A binder at this site faced two chemical tasks: covering an oily patch of helical side chains, and finding polar partners for the neighbouring lysine and aspartate, whose charges are costly to bury. The target was a putative quinol monooxygenase from Aliamphritea, and the binder was an antibody Fv. All structures and binding effects described here were computed, and none was measured.

Target: MAITRINQFQASSGNEENMQLFLLSLVPYISGSPGCISCEVLRNDDNPSQCIVLERWESKDAHRASVANFPQKDMHAAMVLFTTSPQGWYYSPVAEQAAI

Starting design: VH: EVQLQQSGPELVQPGASVKISCKTSGYTTPLFIMHWVKQSHGKSLEWIGGIFPVISFPSYKQSFKDKATLTVDKSSSTAYMELNSLTSEDSAVYYCATGSNEYWGQGTLVTVSA VL: DILLTQSPAILSVSPGERVSFSCRASQSVLDWLHWFQQRINGSPRLLIEYATKRASGIPSRFSGSGSGTDFTLTINSVESEDIADYYCQQTESAPQTFGSGTKLEIK

A model of the two together, with the target as the first chain:
């Protein structure tokens, strides 16, 4: 069963657009990673300094492998774009659900 | 194979400006920061700054904020560093590096002489 | 800025000997400490990242240890091609900084 990964991001003052552009630049890497089903950057309409990256993966291991291959020093340097360290969690469907 | 090719050596007068190029080939992911590093003769390495090429977002060590300007031309996969108001203290070899410092250019010698 | 102090400035050893390079940080850098080799007229070459992880293509005679403020690079059997300057680098805090370097001489 596919797993959902949701990562939360809060832009530092003045970096709202830079954060959005940075997150969008990650989509080709994430989408091209083995086992990635989909990747989408979403903005909070009521607070545009907040974004999430919504990812679907074949497994948790596929997501972990993608993270392990990401350049950690460069991600660490990008922390200037955020007020706090980004956080994320895995989500499973509560029950099998049919698309409408 | 990833390669970083820097522009050739520069001999310049005090007060002039120089623009060093760093062309990337064989690179398949544009996510890595392009870093610039100074090495004065017989001395250690000093980080100047880095630029996220995808968004052209530069950051600088404070001592270089008014000395260096980092830019990127994505269409040619080339990063640039411009050094202004050159003095003898700016004479050094300058490196570009990316891939989380796995790939380095060959270095560009800048010599500032009266 | 985090100061990285490397000692000694010069190591002179015979081929086949074990050699260790010291790097001390002025404050904790956790394991965000990396080692580089620079041969004469060459560019820096990444040897070890995150204190202990050998970079791709680096011979197994190179190893790194330490965390926090005290770090060691070790070559367990020095070869003639290891003649170079060696630098540590921290990337935990901006700005990134490098150590002063240790020159390895062989013979």
């Amino acid at each position: 069963m596919a797993i959902t990964r949701i990562n939360q991001f809060q832009a530092s003052s003045g970096n709202e657009e830079n954060m959005q552009l940075f997150l969008l630049s990650l989509v080709p890497y994430i989408s091209g990673s083995p086992g990635c089903i989909s990747c989408e950057v979403l903005r909070n309409d009521d607070n545009p300094s907040q974004c999430i990256v919504l990812e679907r993966w074949e497994s948790k291991d596929a997501h972990r492998a993608s993270v392990a291959n990401f350049p950690q020093k460069d991600m660490h340097a990008a922390m200037v774009l955020f007020t706090t360290s980004p956080q994320g969690w895995y989500y499973s469907p509560v029950a099998e659900q049919a698309a409408i | 194979e990833v390669q970083l090719q820097q522009s050739g050596p520069e001999l310049v007068q005090p007060g002039a400006s120089v623009k060093i190029s760093c062309k990337t080939s064989g690179y398949t992911t544009p996510l890595f920061i392009m870093h610039w590093v100074k090495q004065s003769h017989g001395k250690s390495l000093e980080w100047i700054g880095g630029i996220f090429p995808v968004i052209s977002f530069p950051s600088y060590k404070q001592s270089f904020k008014d000395k260096a300007t980092l830019t990127v031309d994505k269409s040619s996969s080339t990063a640039y560093m411009e050094l202004n108001s050159l003095t003898s203290e700016d004479s050094a070899v300058y490196y570009c590096a990316t891939g989380s410092n796995e790939y380095w250019g060959q270095g560009t010698l800048v010599t500032v002489s009266a | 800025d985090i100061l990285l102090t490397q000692s000694p400035a010069i190591l002179s050893v015979s081929p086949g000997e074990r050699v260790s390079f010291s790097c001390r940080a002025s404050q904790s850098v956790l394991d965000w400490l990396h080692w580089f080799q620079q041969r004469i007229n060459g560019s820096p070459r990444l040897l070890i990242e995150y204190a202990t992880k050998r970079a791709s293509g680096i011979p197994s005679r190179f190893s790194g240890s330490g965390s926090g403020t005290d770090f060691t690079l070790t070559i367990n059997s020095v070869e003639s091609e290891d003649i170079a300057d060696y630098y540590c680098q921290q990337t935990e805090s901006a700005p990134q900084t490098f150590g002063s370097g240790t020159k390895l001489e062989i013979k």

H: and L: mark the antibody's heavy and light chains, and target residues have no prefix. Numbering runs sequentially along each chain.

## Step 1: H:F32L and H:F52L

Replacing two phenylalanines, through H:F32L and H:F52L, had a negative predicted effect. H:F32 in CDR-H1 had rested against P71 and D74, and H:F52 in CDR-H2 against F22 and A78. Leucine is smaller and may have fitted one site less well, but the variant could not be placed reliably on the target.

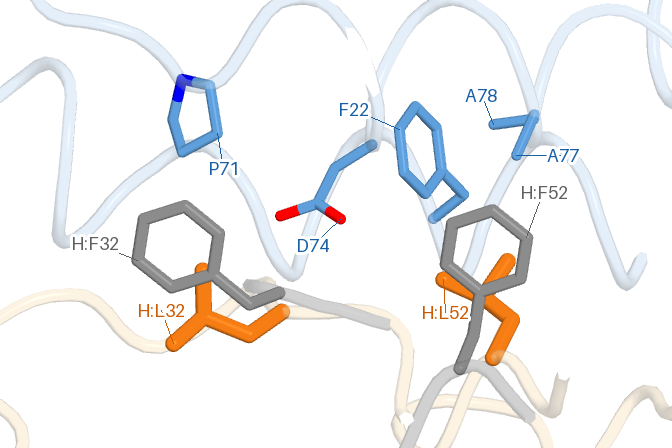
H:F32L and H:F52L near F22, P71, D74 and A78, with old side chains gray, new ones orange and target residues blue. Each close-up shows one of several predicted models, with close polar atoms joined by dashes; the text follows the consensus of the predictions, so the two can differ.

## Step 2: H:L31E and H:I55V

Predicted binding was weaker with H:L31E and H:I55V. H:L31 in CDR-H1 had nestled among L26, Y29 and F70, while H:I55 in CDR-H2 covered L21 and F22. No dependable structure emerged, but putting a charge in the first oily patch or shortening the cover on the second could have been costly.

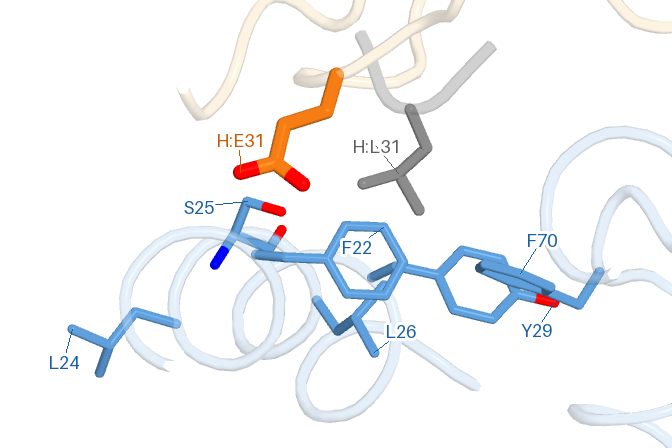
H:L31E, overlaid on the earlier design's pose, near L26, Y29 and F70.

## Step 3: H:L31I and H:F52L

H:L31I with H:F52L also weakened predicted binding. Both side chains stayed hydrophobic, which suggested that shape mattered, either against L26, Y29 and F70 or against F22 and A78. The new contacts were too uncertain to tell which.

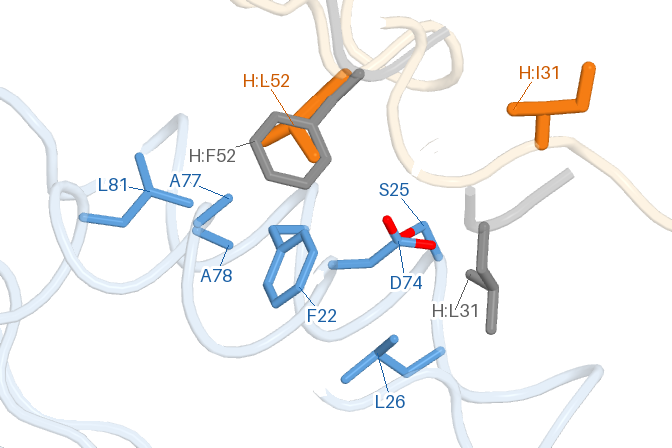
H:L31I and H:F52L near F22, L26 and A78.

## Step 4: H:L31V and L:Y50S

The predicted effect of H:L31V and L:Y50S was negative. L:Y50 in CDR-L2 had lain against K73 and hydrogen-bonded to its backbone. Serine keeps a hydroxyl but lacks tyrosine's reach, and valine is shorter than leucine. Either could have left a gap, though the modelled complex was unreliable.

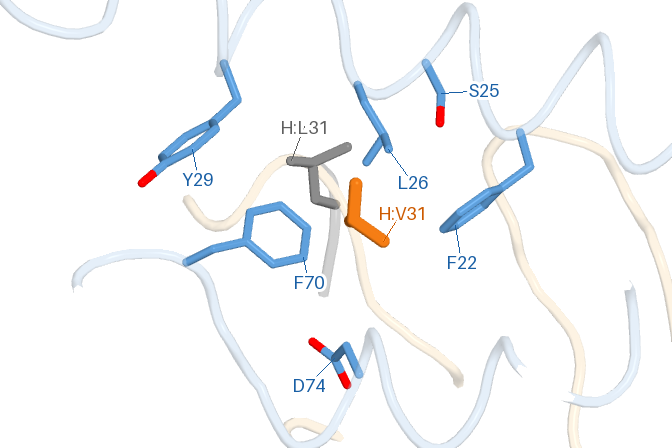
H:L31V beside L26, Y29 and F70.

## Step 5: H:F32D and H:F52L

Combining H:F32D with H:F52L gave weaker predicted binding and no clear binding geometry. An aspartate at H:32 may have been repelled by D74, which the phenylalanine had touched. H:F52L had now appeared in three weaker variants, but never alone, so its share remained unknown.

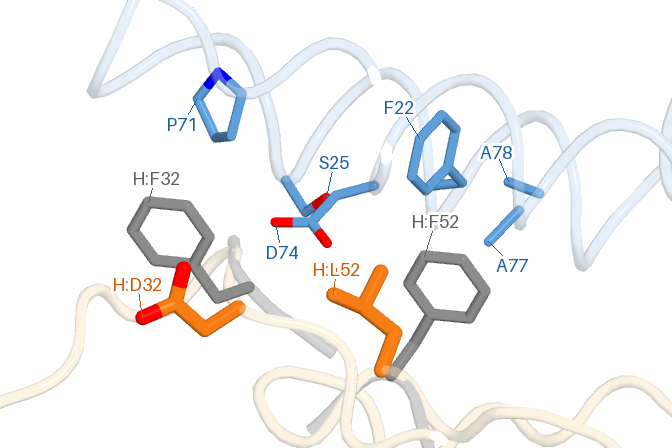
H:F32D and H:F52L near F22, P71 and D74.

## Step 6: H:F32V and H:I33A

H:F32V and H:I33A together had a negative predicted effect. Both original CDR-H1 side chains had touched D74, and H:I33 also made a backbone hydrogen bond with it. Alanine can still form such a bond, so lost packing or loop support seemed likelier explanations, without a trustworthy structure to confirm either.

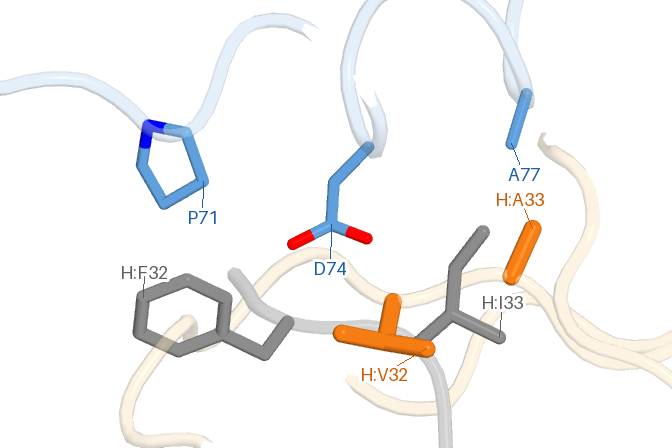
H:F32V and H:I33A beside P71, D74 and A77.

## Step 7: H:T29N

Predicted binding became stronger with the single mutation H:T29N. The threonine in CDR-H1 had made no consistent target contact, and the asparagine only grazed P71, too little to explain the gain. An effect on loop shape was possible. This variant replaced the starting design as the best design so far.

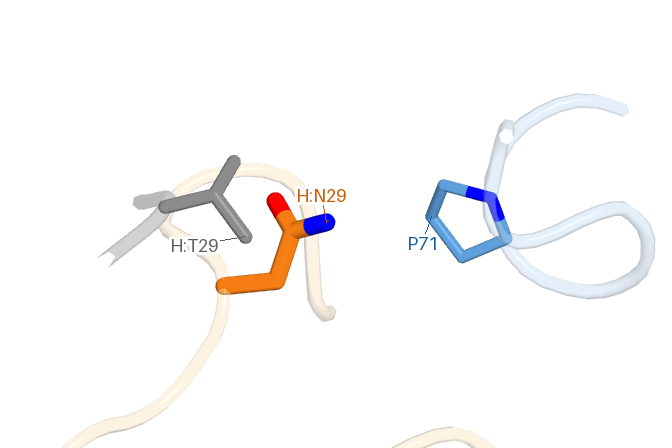
H:T29N beside P71.

## Step 8: H:L31R and L:W32I

H:L31R and L:W32I made predicted binding much weaker. H:L31 had been sitting among L26, Y29, F70 and P71, an unpromising place for a charge. L:W32 in CDR-L1 had spread its ring across Q72, K73 and H76, a span isoleucine would struggle to cover. The variant found no convincing placement.

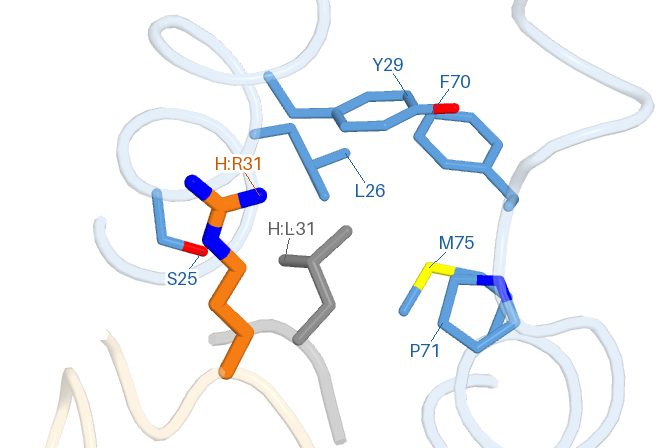
H:L31R, overlaid on the earlier design's pose, near L26, Y29, F70 and P71.

## Step 9: H:S100P

The predicted effect of H:S100P was strongly negative. In the best design so far, this CDR-H3 serine made a backbone hydrogen bond with K73 and another hydrogen bond with D74. Proline has neither a hydroxyl nor a backbone NH, and it constrains the loop. It probably disrupted that arrangement, although its own contacts were unresolved.

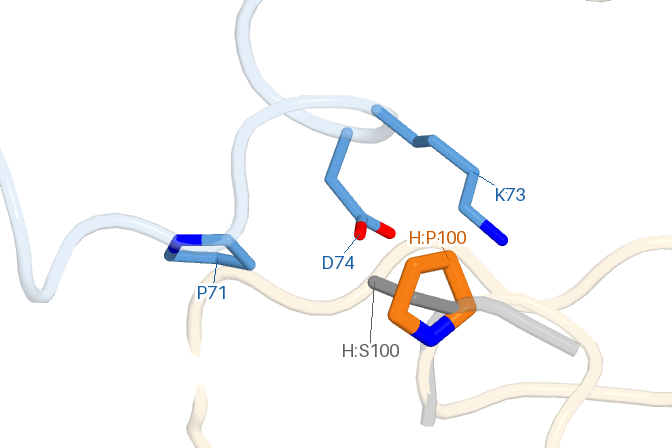
H:S100P, overlaid on the earlier design's pose, near K73 and D74.

## Step 10: H:G99L and H:S100G

With H:G99L and H:S100G, predicted binding was far weaker and the complex poorly defined. H:G99 had no regular target contact, but a leucine there could have crowded CDR-H3. Glycine at H:100 removed the hydroxyl near D74 and may have loosened the loop.

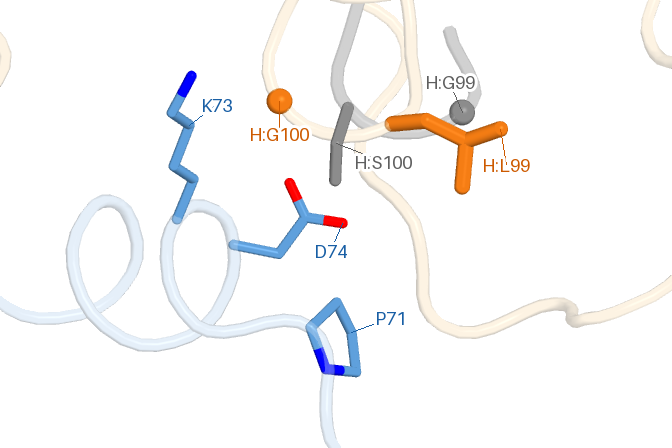
H:G99L and H:S100G near P71, K73 and D74.

## Step 11: L:E49G and L:Y50W

The pair L:E49G and L:Y50W had a large negative predicted effect. The framework residue L:E49 had formed a salt bridge with K73, while L:Y50 hydrogen-bonded to that lysine's backbone. No reliable geometry emerged, but removing the counter-charge and enlarging the adjacent ring plausibly spoiled the lysine's niche.

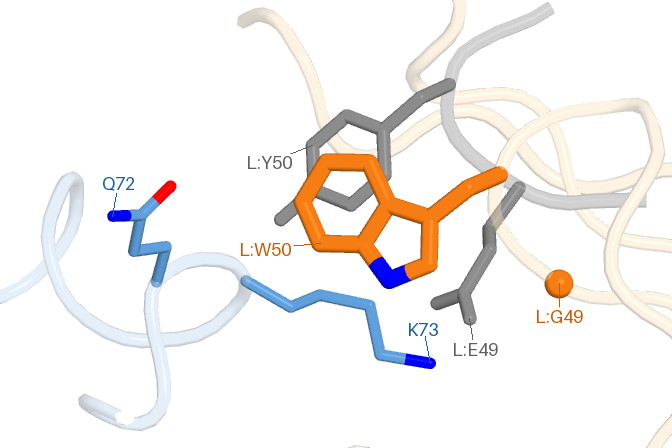
L:E49G and L:Y50W beside Q72 and K73.

## Step 12: H:S100A

H:S100A alone left predicted binding much weaker. Alanine differs from serine only by the hydroxyl, making this the cleanest test of the position. Although the variant's contacts could not be established, all three replacements at H:100 were consistent with a need for that hydroxyl near D74.

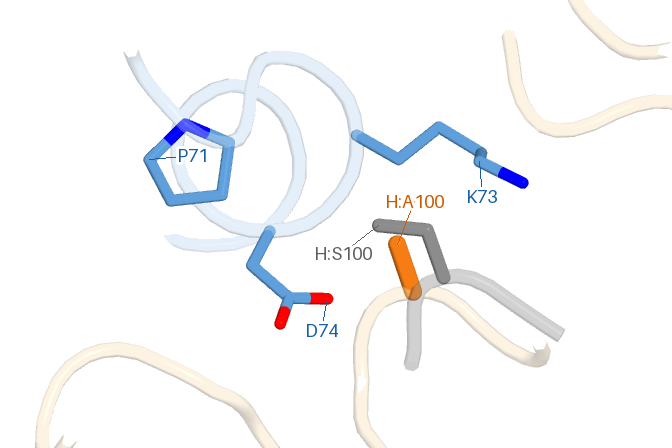
H:S100A near P71, K73 and D74.

## Step 13: H:F32L and H:S59I

H:F32L and H:S59I had a positive predicted effect. Leucine kept the phenylalanine's contact with P71, so an aromatic ring was evidently dispensable there. In CDR-H2, H:S59 had lacked a steady partner, whereas isoleucine brushed A77 and V80, perhaps extending the hydrophobic cover. Neither mutation could be credited alone, and both joined H:T29N in the best design so far.

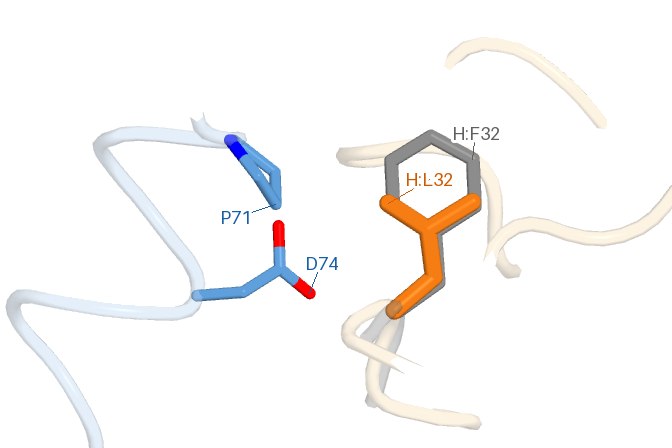
H:F32L beside P71 and D74.

## Step 14: H:L32G and H:F52Y

Predicted binding was far weaker after H:L32G and H:F52Y. Glycine gave up the packing against P71 and scarcely reached D74. Tyrosine kept F22 and A78, lost A77, and hydrogen-bonded to the backbones of D74 and A78.

Elsewhere, H:H35 gained a hydrogen bond to D74, but H:S100 lost its own, and H:L31 lost contact with M75. The added hydrogen bonds apparently did not repay these losses, perhaps because buried polar groups must first give up their bonds to water.

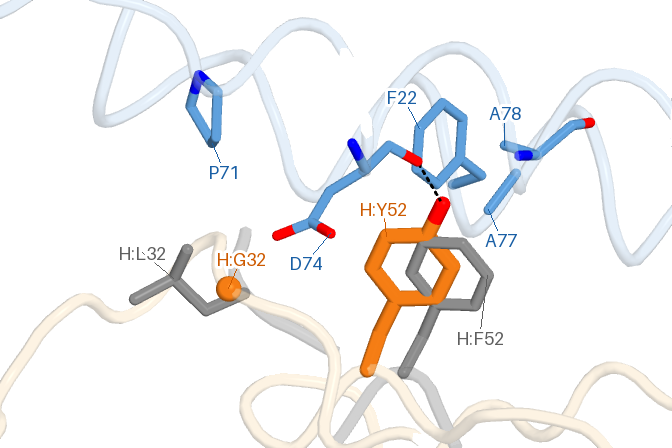
H:L32G and H:F52Y near F22, P71, D74 and A78.

## Step 15: H:P30L

For H:P30L, the predicted effect was negative. The CDR-H1 proline had made no lasting target contact, whereas leucine reached Y29, F70 and P71, and H:L32 gained F70, D74 and M75. However, H:L31 lost L26, Y29 and F70. The loop seemed to have traded one leucine for another at this patch, with the newcomer falling short of L26.

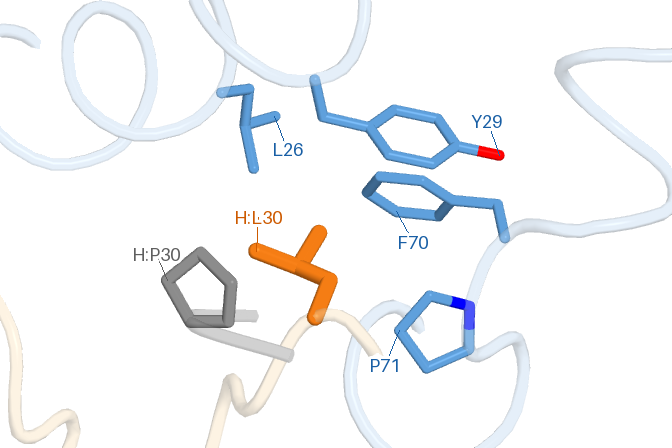
H:P30L beside Y29, F70 and P71.

## Step 16: H:L31S and H:I33R

H:L31S with H:I33R produced much weaker predicted binding. Small, polar serine was a poor substitute for a leucine that touched L26, Y29, F70, P71 and M75. Arginine might have paired with D74, but may have been too long for the space isoleucine filled. The complex was too uncertain to separate these effects.

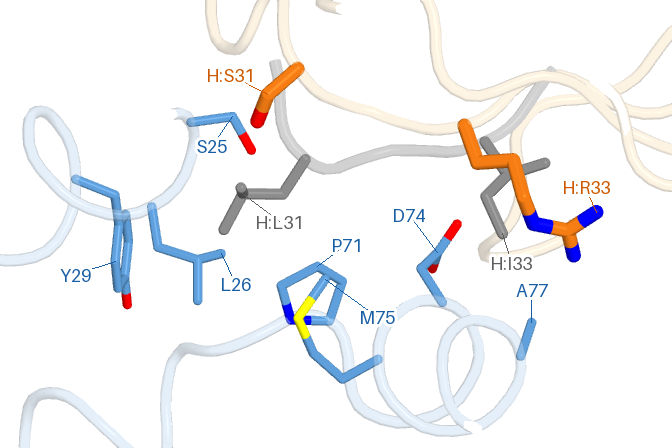
H:L31S and H:I33R, overlaid on the earlier design's pose, near L26, Y29, D74 and M75.

## Step 17: H:P30L and H:F52I

Together, H:P30L and H:F52I made predicted binding stronger, and both were kept. As in step 15, H:L31 gave up L26, Y29 and F70 while H:L32 gained F70, D74 and M75. This time, H:L30 reached L26 as well as Y29, F70 and P71. Isoleucine at H:52 retained F22 and A78 and exchanged A77 for L81.

Since H:P30L alone had been unfavourable, H:F52I made the difference in this background, possibly by letting the loops settle more snugly. It was never tested without H:P30L.

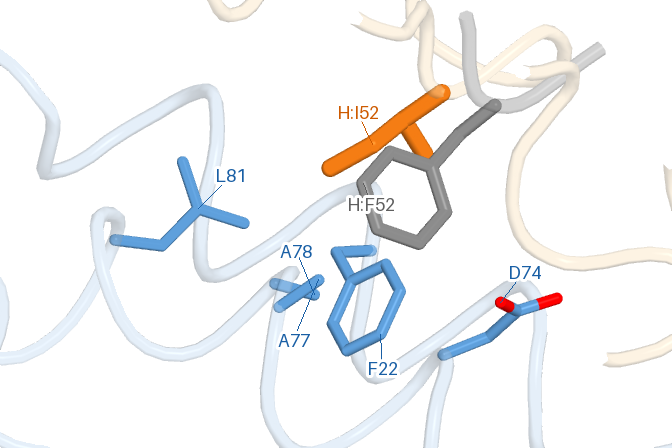
H:F52I near F22, A78 and L81.

## The design and its target

The best design overall came from step 17 and carried H:T29N, H:P30L, H:F32L, H:F52I and H:S59I. Its predicted binding was far stronger than that of the starting design, and its interface was modelled with confidence.

Final design: VH: EVQLQQSGPELVQPGASVKISCKTSGYTNLLLIMHWVKQSHGKSLEWIGGIIPVISFPIYKQSFKDKATLTVDKSSSTAYMELNSLTSEDSAVYYCATGSNEYWGQGTLVTVSA VL: DILLTQSPAILSVSPGERVSFSCRASQSVLDWLHWFQQRINGSPRLLIEYATKRASGIPSRFSGSGSGTDFTLTINSVESEDIADYYCQQTESAPQTFGSGTKLEIK

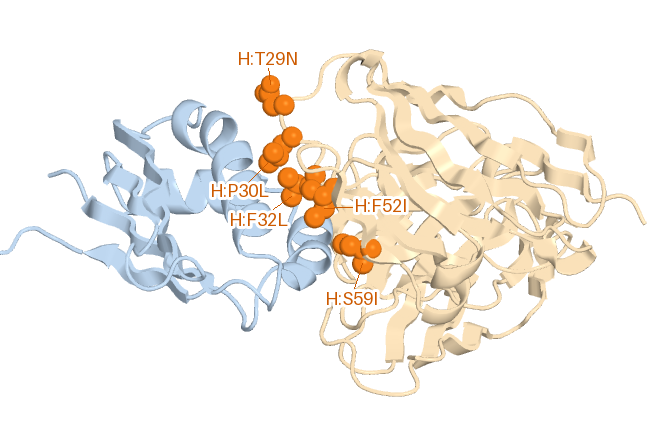
The whole final complex, with the target pale blue, the binder pale orange and side chains that differ from the start as orange spheres.

On the oily surface, the predictions favored hydrophobic side chains whose shapes worked together. H:L30 covered L26, Y29, F70 and P71, with H:L32 extending to F22 and M75 and H:I33 lying against D74, A77 and A78. H:I52, H:I55 and H:F57 gathered around L81, the first two also touching F22, and H:I59 met V80. Aliphatic residues could replace the rings at H:32 and H:52, but did so successfully only in particular combinations.

Around the charges, the predictions favored keeping the existing polar partners. K73 was held by the acid L:E49, the aromatic residues L:W32, L:H34 and L:Y50, and the serine H:S100, while D74 hydrogen-bonded with H:S100 and H:H35. The clearest warning was against replacing that serine. Paired mutations also argued, less directly, against putting charges at H:31 to H:33, trimming those residues to small side chains, or stripping K73 of its light-chain partners.